The target is a muconolactone isomerase domain-containing protein from Flammeovirga.

Target sequence: MKFIVEIILPEVLDQELIDLLPSQYQEIGEMMNEGIISSFMLSDNAQRAWITIDATSEEEVDNILAAFKLYDFVDMKIMELSIAEMASPTVPTFSLN

Starting antibody Fv, with heavy (HC) and light (LC) chains each numbered sequentially: VH: EVQLQQSGAELVRPGALVKLSCKASGFTRSPRSFHWVKQRPEQGLEWIGWILPKNGKTIYDPRFRGKASITADTSSNTAYLQLSSLTSEDAAVYYCATRRGGRRFLLEYWGQGTTLTVSA VL: DIQMTQSPSSLFASLGGKVTITCKASQDIDDMLAWFQHKPGKGPRLLIHYADYLEPGIPSRFSGSGSGRDYSFSISNLEPEDIATYYCLQYYNGPTFGGGTKLEIK

Computed backbone of the complex, before any changes:
């Protein structure tokens, strides 16, 4: 099954959260290389991000997300997808905001 | 079965200090946060603050700064609420709660409440 | 600080009837609103989150709606077990509750 996760950053980013961003982005890139995360999207204002995760249940998705460095600093909404299609495979290039 | 077991009712004098407890059990993993909520009949429910037990980080509602102190003991899965300089305004039922997964402020599981009475 | 204005403060209704409770937020809270049932001697029980998502095991006669700042909660086919106080909670940021609605059923 495939899930989309909406990650919602707080309106005011404290320095502790800002300091975690580089290592969190690196970790997401590693999970994409392992096939755990299949896509990563970030809004223009960097207030929201979306990732897609292949998992067997929402509980498994939450367990994966609980390992994120950001988990206690942001809010996450999990939704199961019935359809998720990508235009073409590419080698992801991870970038910081 | 997930449970938050709170300490028993307290009767205290004005100006005193009290420490309430909340022990988590039945969770697959230790709770990542504990919240405290105050209830008075005419004031409803008021969020006091939260603690992240792993690193001890706390955040308080401004109305409770200087009144409330939240601590936790990760080895016993227990959170504590300390209230200082007690007045009749502090007489209330106090609840602990835990969050729903990745939603930090959605209070899913609640304790049974602890009644605090402040004697005249 | 997000203020939640809940109306009414109390309700009287008949068994089998329907009631509606409203909460208004002082700002847009992106549907991050929950509804709780609270009975004496127990902790509050989560009924609805994200404004309209019914929790597992909660009867379908409970419902929520709304967006932005304006939210509603309804109970249809009222039963004696619905006697309780009901609260909304915004969880967009540091959480705040509505003032509560005490429901009494004849």
């Amino acid at each position: 099954m495939k899930f989309i996760v909406e990650i919602i950053l707080p309106e005011v980013l404290d320095q502790e959260l800002i300091d975690l961003l580089p290592s969190q982005y690196q970790e997401i890139g590693e999970m994409m290389n392992e096939g755990i995360i299949s896509s990563f999207m970030l809004s223009d204002n960097a207030q929201r991000a979306w990732i897609t995760i292949d998992a067997t249940s929402e509980e498994e998705v939450d367990n994966i997300l609980a390992a994120f460095k950001l988990y206690d600093f942001v809010d996450m909404k999990i939704m199961e997808l019935s359809i998720a299609e990508m235009a073409s495979p590419t080698v992801p290039t991870f970038s910081l905001n | 079965e997930v449970q938050l077991q709170q300490s028993g009712a307290e009767l205290v004098r004005p100006g005193a200090l009290v420490k309430l407890s909340c022990k988590a059990s039945g969770f697959t993993r230790s709770p990542r946060s504990f919240h405290w909520v105050k209830q008075r009949p005419e004031q409803g429910l008021e969020w006091i603050g939260w603690i992240l037990p792993k690193n001890g980080k706390t955040i308080y509602d401004p109305r409770f700064r200087g009144k409330a102190s939240i601590t936790a003991d990760t080895s016993s899965n227990t959170a504590y609420l300390q209230l200082s300089s007690l007045t009749s305004e502090d007489a209330a039922v106090y609840y602990c709660a835990t969050r729903r997964g990745g939603r930090r402020f959605l209070l899913e599981y609640w304790g049974q409440g602890t009644t605090l009475t402040v004697s005249a | 600080d997000i203020q939640m204005t809940q109306s009414p403060s109390s309700l009287f209704a008949s068994l089998g009837g329907k009631v509606t409770i409203t909460c208004k937020a002082s700002q847009d809270i992106d549907d991050m609103l929950a509804w709780f049932q609270h009975k004496p001697g127990k902790g509050p029980r989560l009924l609805i989150h994200y404004a309209d998502y019914l929790e597992p095991g909660i009867p379908s006669r409970f419902s929520g709606s709304g967006s932005g700042r304006d939210y509603s909660f309804s109970i249809s086919n009222l039963e004696p077990e619905d006697i309780a106080t009901y609260y909304c909670l915004q969880y967009y940021n540091g959480p705040t509750f509505g003032g509560g609605t005490k429901l009494e059923i004849k």

Every structure and effect here is computed, not measured, and rests on how a prediction model rates the interface.

## HC Arg99 and LC Tyr50

With HC p.Arg99Leu / LC p.Tyr50Gln, predicted affinity decreases. In CDR-H3, Arg99 forms a salt bridge with target Asp72, lies against target Tyr71 and hydrogen-bonds to its backbone. Tyr50, in CDR-L2, rests on target Lys77. Leucine cannot supply arginine's polar contacts and glutamine lacks a ring, so either loss could matter. The variant has no reliable placement.

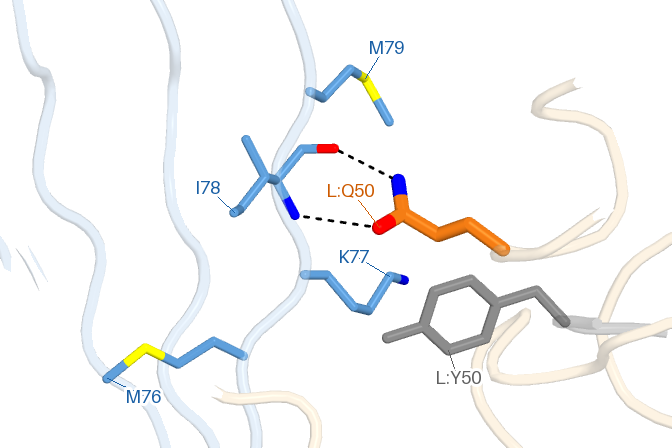
LC p.Tyr50Gln near target Lys77, with the old side chain gray, the new one orange and target residues blue. Here and below, any dashes link polar atoms that lie close in one sampled model; some don't hold up in repeat predictions, and the text doesn't count them.

## HC Arg29

HC p.Arg29Asn ranks worse than the starting design. This CDR-H1 arginine only grazes target Asn63, yet the model cannot settle on a complex for the asparagine variant. So faint a contact does not explain the result.

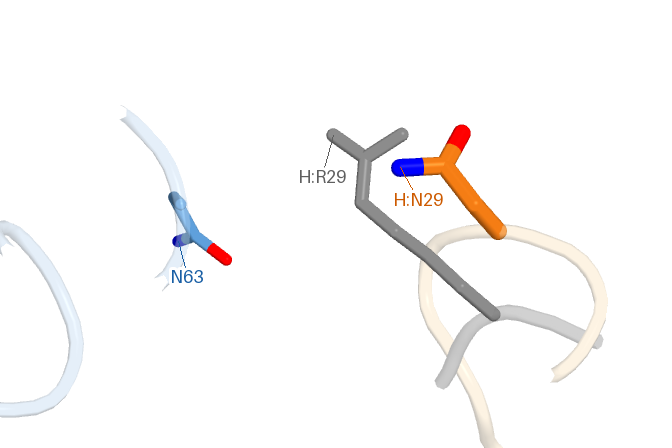
HC p.Arg29Asn beside target Asn63.

## LC Tyr92

LC p.Tyr92Phe leaves predicted affinity about the same. The CDR-L3 tyrosine leans on target Glu11 and hydrogen-bonds to it, whereas phenylalanine merely brushes target Asp75. That bond appears dispensable, though tyrosine stays.

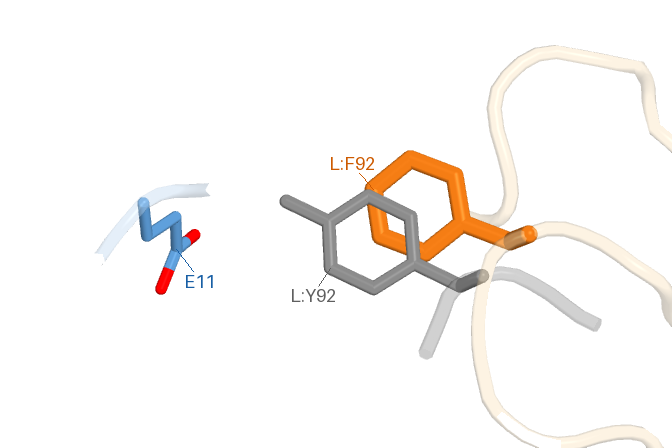
LC p.Tyr92Phe beside target Glu11.

## HC Leu52 and Gly102

The HC p.Leu52Phe / p.Gly102Phe variant is expected to be a much weaker binder. Leu52, in CDR-H2, sits against target Asp72, while the backbone of CDR-H3 Gly102 hydrogen-bonds to target Tyr71 and the backbone of target Met76. Bulky rings may obstruct this close approach, but the variant's placement is uncertain and neither change is tested alone.

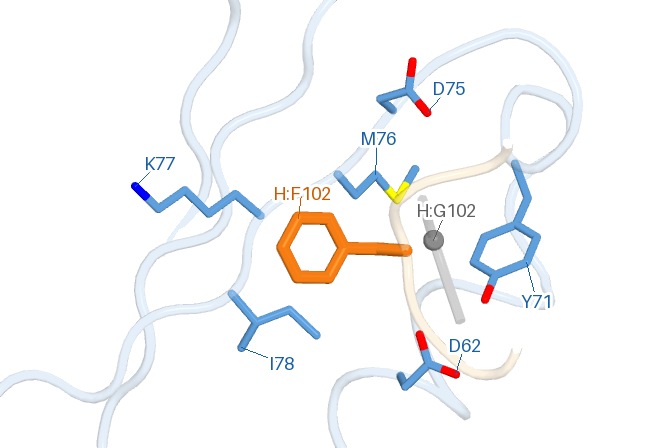
HC p.Gly102Phe overlaid on the earlier pose, near target Tyr71 and Met76.

## HC Arg29 and LC Asp52

The modelled interaction gets much weaker with HC p.Arg29Leu / LC p.Asp52Ser. Arg29 has only its glancing contact with target Asn63, and CDR-L2 Asp52 has no consistent target partner. No convincing complex emerges, for reasons these contacts do not reveal.

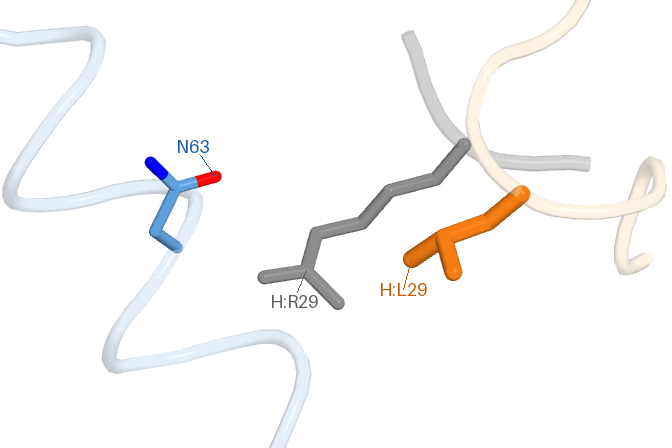
HC p.Arg29Leu next to target Asn63.

## HC Gly102 and Arg104

HC p.Gly102Ser / p.Arg104His ranks far worse. Arg104, in CDR-H3, lies along target Asp72, Phe73 and Val74, hydrogen-bonds to the backbone of the latter two, and forms a salt bridge with target Asp75. Shorter and mostly neutral, histidine probably cannot match this, while serine may disturb Gly102's backbone pairing. The variant cannot be placed with confidence.

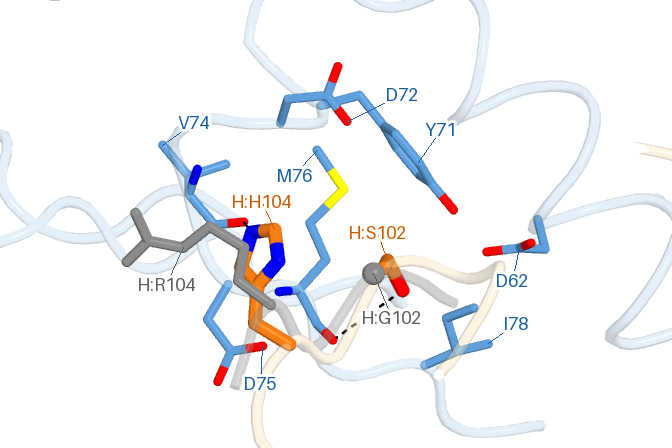
HC p.Gly102Ser / p.Arg104His near target Tyr71, Asp72, Asp75 and Met76.

## LC Tyr50 and Tyr53

With LC p.Tyr50Asn / p.Tyr53Arg, predicted affinity increases, and this becomes the working design. In CDR-L2, Asn50 only skims target Lys77, where tyrosine rested. Arg53 brushes target Met79, whereas Tyr53 had no lasting contact.

Elsewhere, LC Asp30 gains a salt bridge and a backbone hydrogen bond to target Lys77, and HC Arg104 settles against target Asp75. The benefit may lie in these rearrangements, though it cannot be assigned to one change.

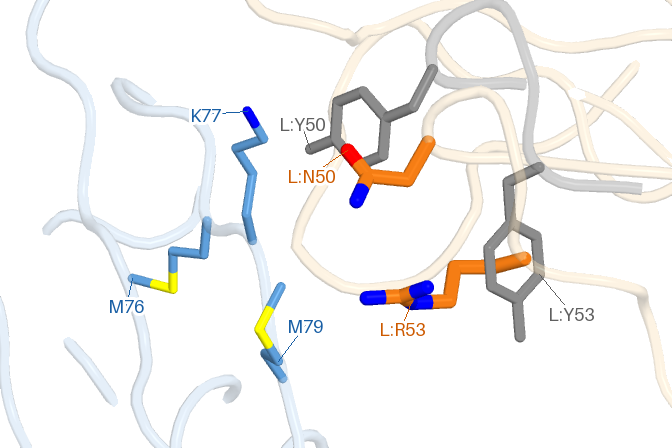
LC p.Tyr50Asn / p.Tyr53Arg with target Met76, Lys77 and Met79.

## HC Arg29 and Arg100

HC p.Arg29Gln / p.Arg100His is predicted to bind far better, and both changes are kept. Going in, Arg29 forms a salt bridge with target Asp62 and a hydrogen bond with target Asn63, while CDR-H3 Arg100 grazes target Glu58. Neither replacement holds a steady contact, and HC Gly102 loses a backbone hydrogen bond to target Asp62.

Other arginines step in. HC Arg103 pairs with target Asp62, while LC Arg53 pairs with target Glu58 and hydrogen-bonds to the backbone of target Ile78. Thinning a crowd of positive charges may let those remaining find better partners. Since asparagine at HC 29 ranked worse, simply removing that arginine is not a sufficient explanation.

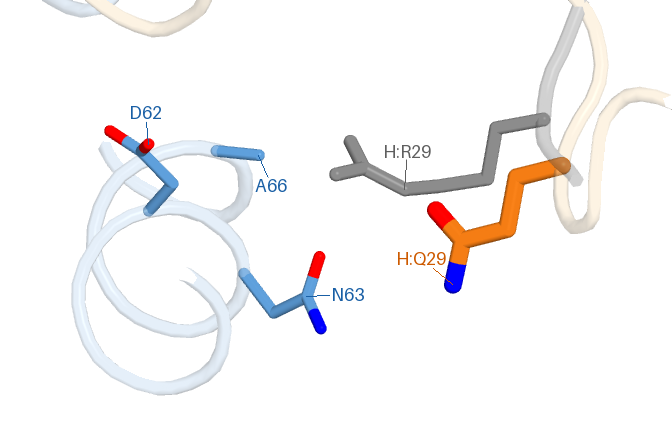
HC p.Arg29Gln near target Asp62, Asn63 and Ala66.

## LC Asp30

LC p.Asp30Gly is expected to be a weaker binder than the working design. Glycine preserves this CDR-L1 position's backbone hydrogen bond to target Lys77 but gives up salt bridges to target Arg48 and Lys77. Those attractions seem to outweigh any repulsion between the aspartate and nearby target Glu6.

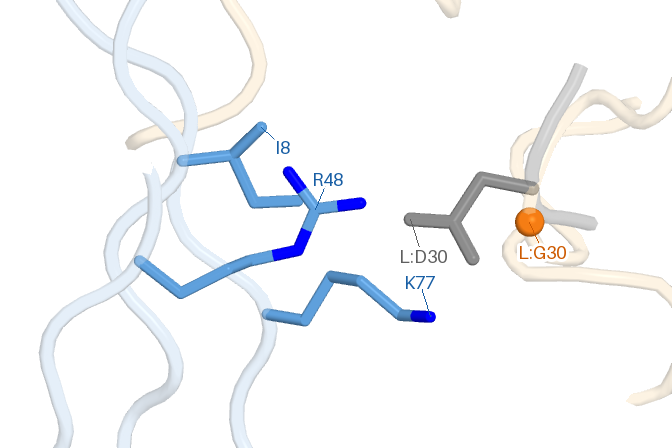
LC p.Asp30Gly with target Ile8, Arg48 and Lys77.

## Alanine at LC 32

Predicted affinity decreases with LC p.Met32Ala. The CDR-L1 methionine lies against target Asp75 and Lys77, which alanine no longer reaches. HC Arg103 also trades its bonds to target Asp62 and Met76 for contact with target Asp75, and HC Arg104 loses its hydrogen bond to target Val74. Methionine may therefore help position CDR-H3 as well.

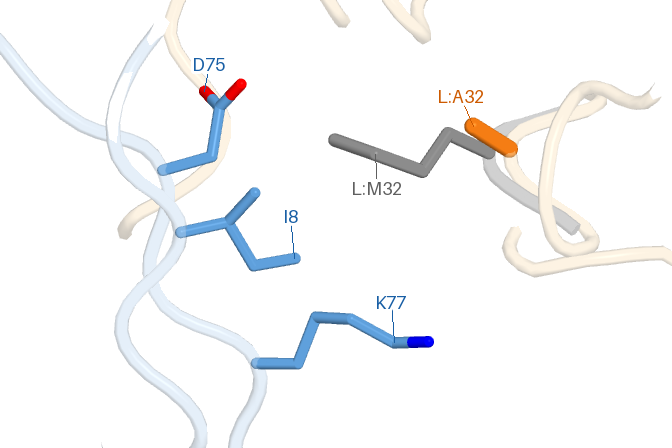
LC p.Met32Ala near target Ile8, Asp75 and Lys77.

## Lysine at LC 32

LC p.Met32Lys ranks far worse. Lysine has roughly methionine's reach and might seem a partner for target Asp75, but no dependable complex forms in the model. A positive charge in a snug site beside target Lys77 is plausibly too costly.

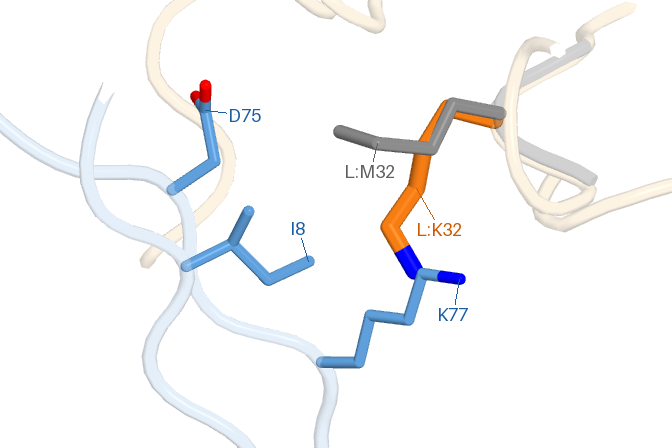
LC p.Met32Lys overlaid on the earlier pose, beside target Asp75 and Lys77.

## HC Lys57 and Arg104

With HC p.Lys57Arg / p.Arg104Tyr, the modelled interaction gets much weaker. Lys57, in CDR-H2, forms a salt bridge with target Glu16, and arginine retains the necessary charge. Tyrosine at 104 cannot keep the salt bridge to target Asp75, making it the likelier cause, although the changes come together and the new geometry is unresolved.

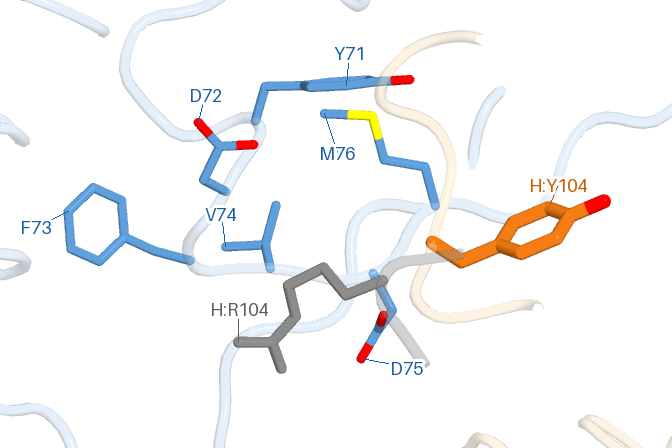
HC p.Arg104Tyr overlaid on the earlier pose, along target Tyr71 through Met76.

## HC Arg32

HC p.Arg32Met is predicted to bind far worse. This CDR-H1 arginine rests on target Tyr71, pairs with target Asp72 and hydrogen-bonds to the backbone of target Ala66. Methionine offers a long side chain without the charge or hydrogen-bond donors, and the variant finds no clear placement. Arginine's polar tip appears to be central here.

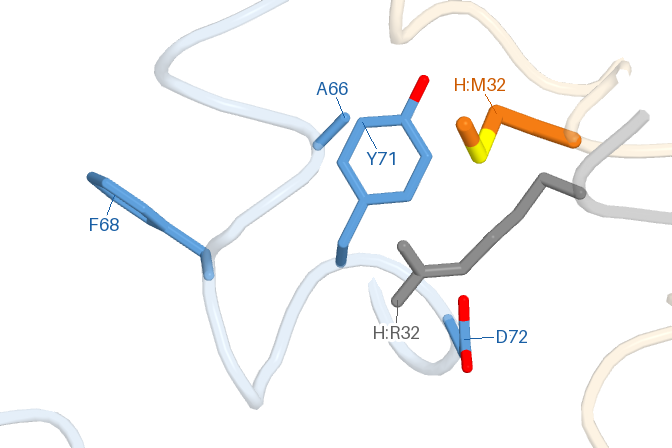
HC p.Arg32Met with target Ala66, Tyr71 and Asp72.

## HC Gly102 and Arg103

Predicted affinity decreases sharply with HC p.Gly102Gln / p.Arg103Tyr. Gln102 keeps glycine's backbone bonds and adds contact with target Tyr71, Met76 and Ile78. Tyr103 lies against target Met76 and Lys77, giving up arginine's salt bridge to target Asp62 and hydrogen bond to target Met76.

Meanwhile, HC Arg32 and Arg104 lose hydrogen bonds to the target backbone at Ala66 and Val74, respectively. The added bulk may displace neighbors that matter more than the new contacts.

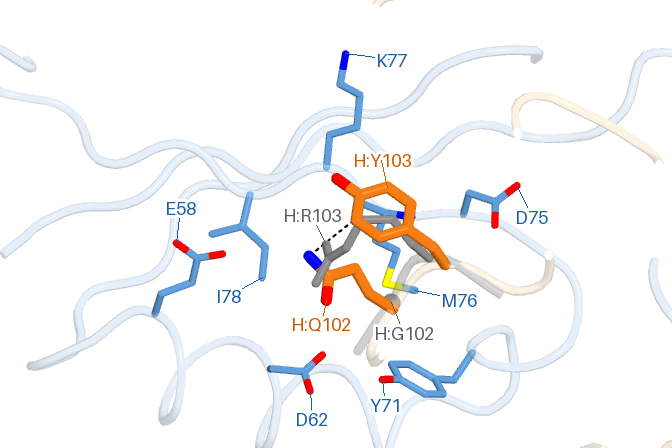
HC p.Gly102Gln / p.Arg103Tyr near target Asp62, Tyr71, Met76 and Lys77.

## HC Arg103

HC p.Arg103Phe is expected to be a stronger binder and joins the working design. Phenylalanine spreads across target Asp75, Met76 and Lys77. This packing apparently more than repays the loss of arginine's bonds to target Asp62 and Met76, and of HC Arg104's hydrogen bond to target Val74. It also hints that Gln102 was the previous variant's problem, though tyrosine's hydroxyl could have contributed.

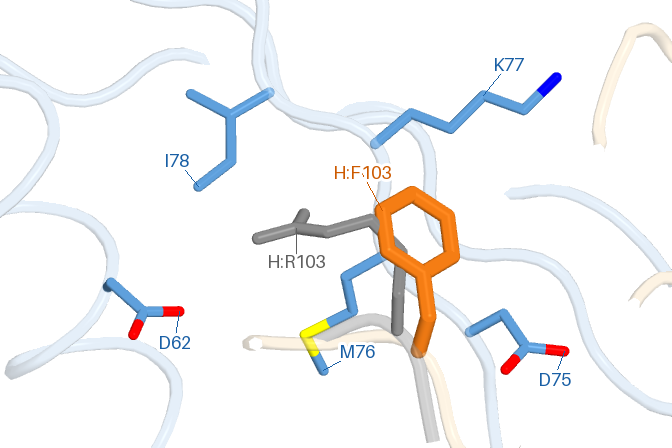
HC p.Arg103Phe with target Asp62, Asp75, Met76 and Lys77.

## Tyrosine at LC 32

LC p.Met32Tyr ranks far worse than the working design. Like methionine, tyrosine sits against target Asp75 and Lys77, but hydrogen bonds disappear between HC Gly102 and target Tyr71, and between LC Tyr92 and target Glu11. The latter seemed dispensable earlier, so a rigid ring nudging CDR-H3 out of place is the more plausible reading.

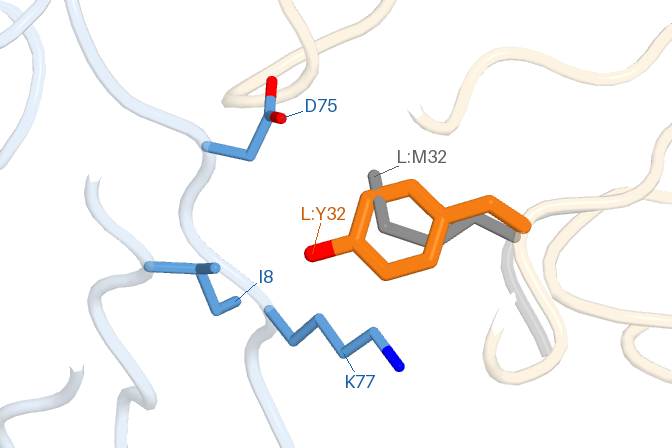
LC p.Met32Tyr beside target Ile8, Asp75 and Lys77.

## What this target wants

The best design combines HC p.Arg29Gln / p.Arg100His / p.Arg103Phe with LC p.Tyr50Asn / p.Tyr53Arg and is predicted to bind far better than the start.

Final sequence: VH: EVQLQQSGAELVRPGALVKLSCKASGFTQSPRSFHWVKQRPEQGLEWIGWILPKNGKTIYDPRFRGKASITADTSSNTAYLQLSSLTSEDAAVYYCATRHGGFRFLLEYWGQGTTLTVSA VL: DIQMTQSPSSLFASLGGKVTITCKASQDIDDMLAWFQHKPGKGPRLLIHNADRLEPGIPSRFSGSGSGRDYSFSISNLEPEDIATYYCLQYYNGPTFGGGTKLEIK

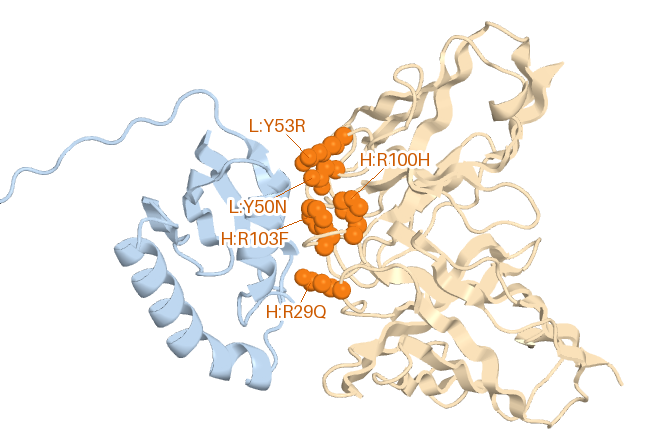
The final complex, with the target pale blue, the binder pale orange and side chains that differ from the start as orange spheres.

The predictions favor a binder built around the target stretch from Tyr71 to Lys77. Arginines at HC 32, 99 and 104 meet target Asp72 and Asp75, while HC Gly102 pairs backbone to backbone with target Met76. Of these, only Arg32 is tested alone. Phenylalanine at HC 103 and flexible, neutral methionine at LC 32 supply packing around target Asp75 and Lys77.

Around that core, the model favors matched charges: LC Asp30 with target Arg48 and Lys77, LC Arg53 with target Glu58, and HC Lys57 with target Asp14 and Glu16. It also prefers glutamine and histidine together at HC 29 and 100 over the original arginines.

The predictions argue against replacing the core arginines, adding a side chain at HC 102, removing the acid at LC 30, or putting a small, positive or aromatic residue at LC 32.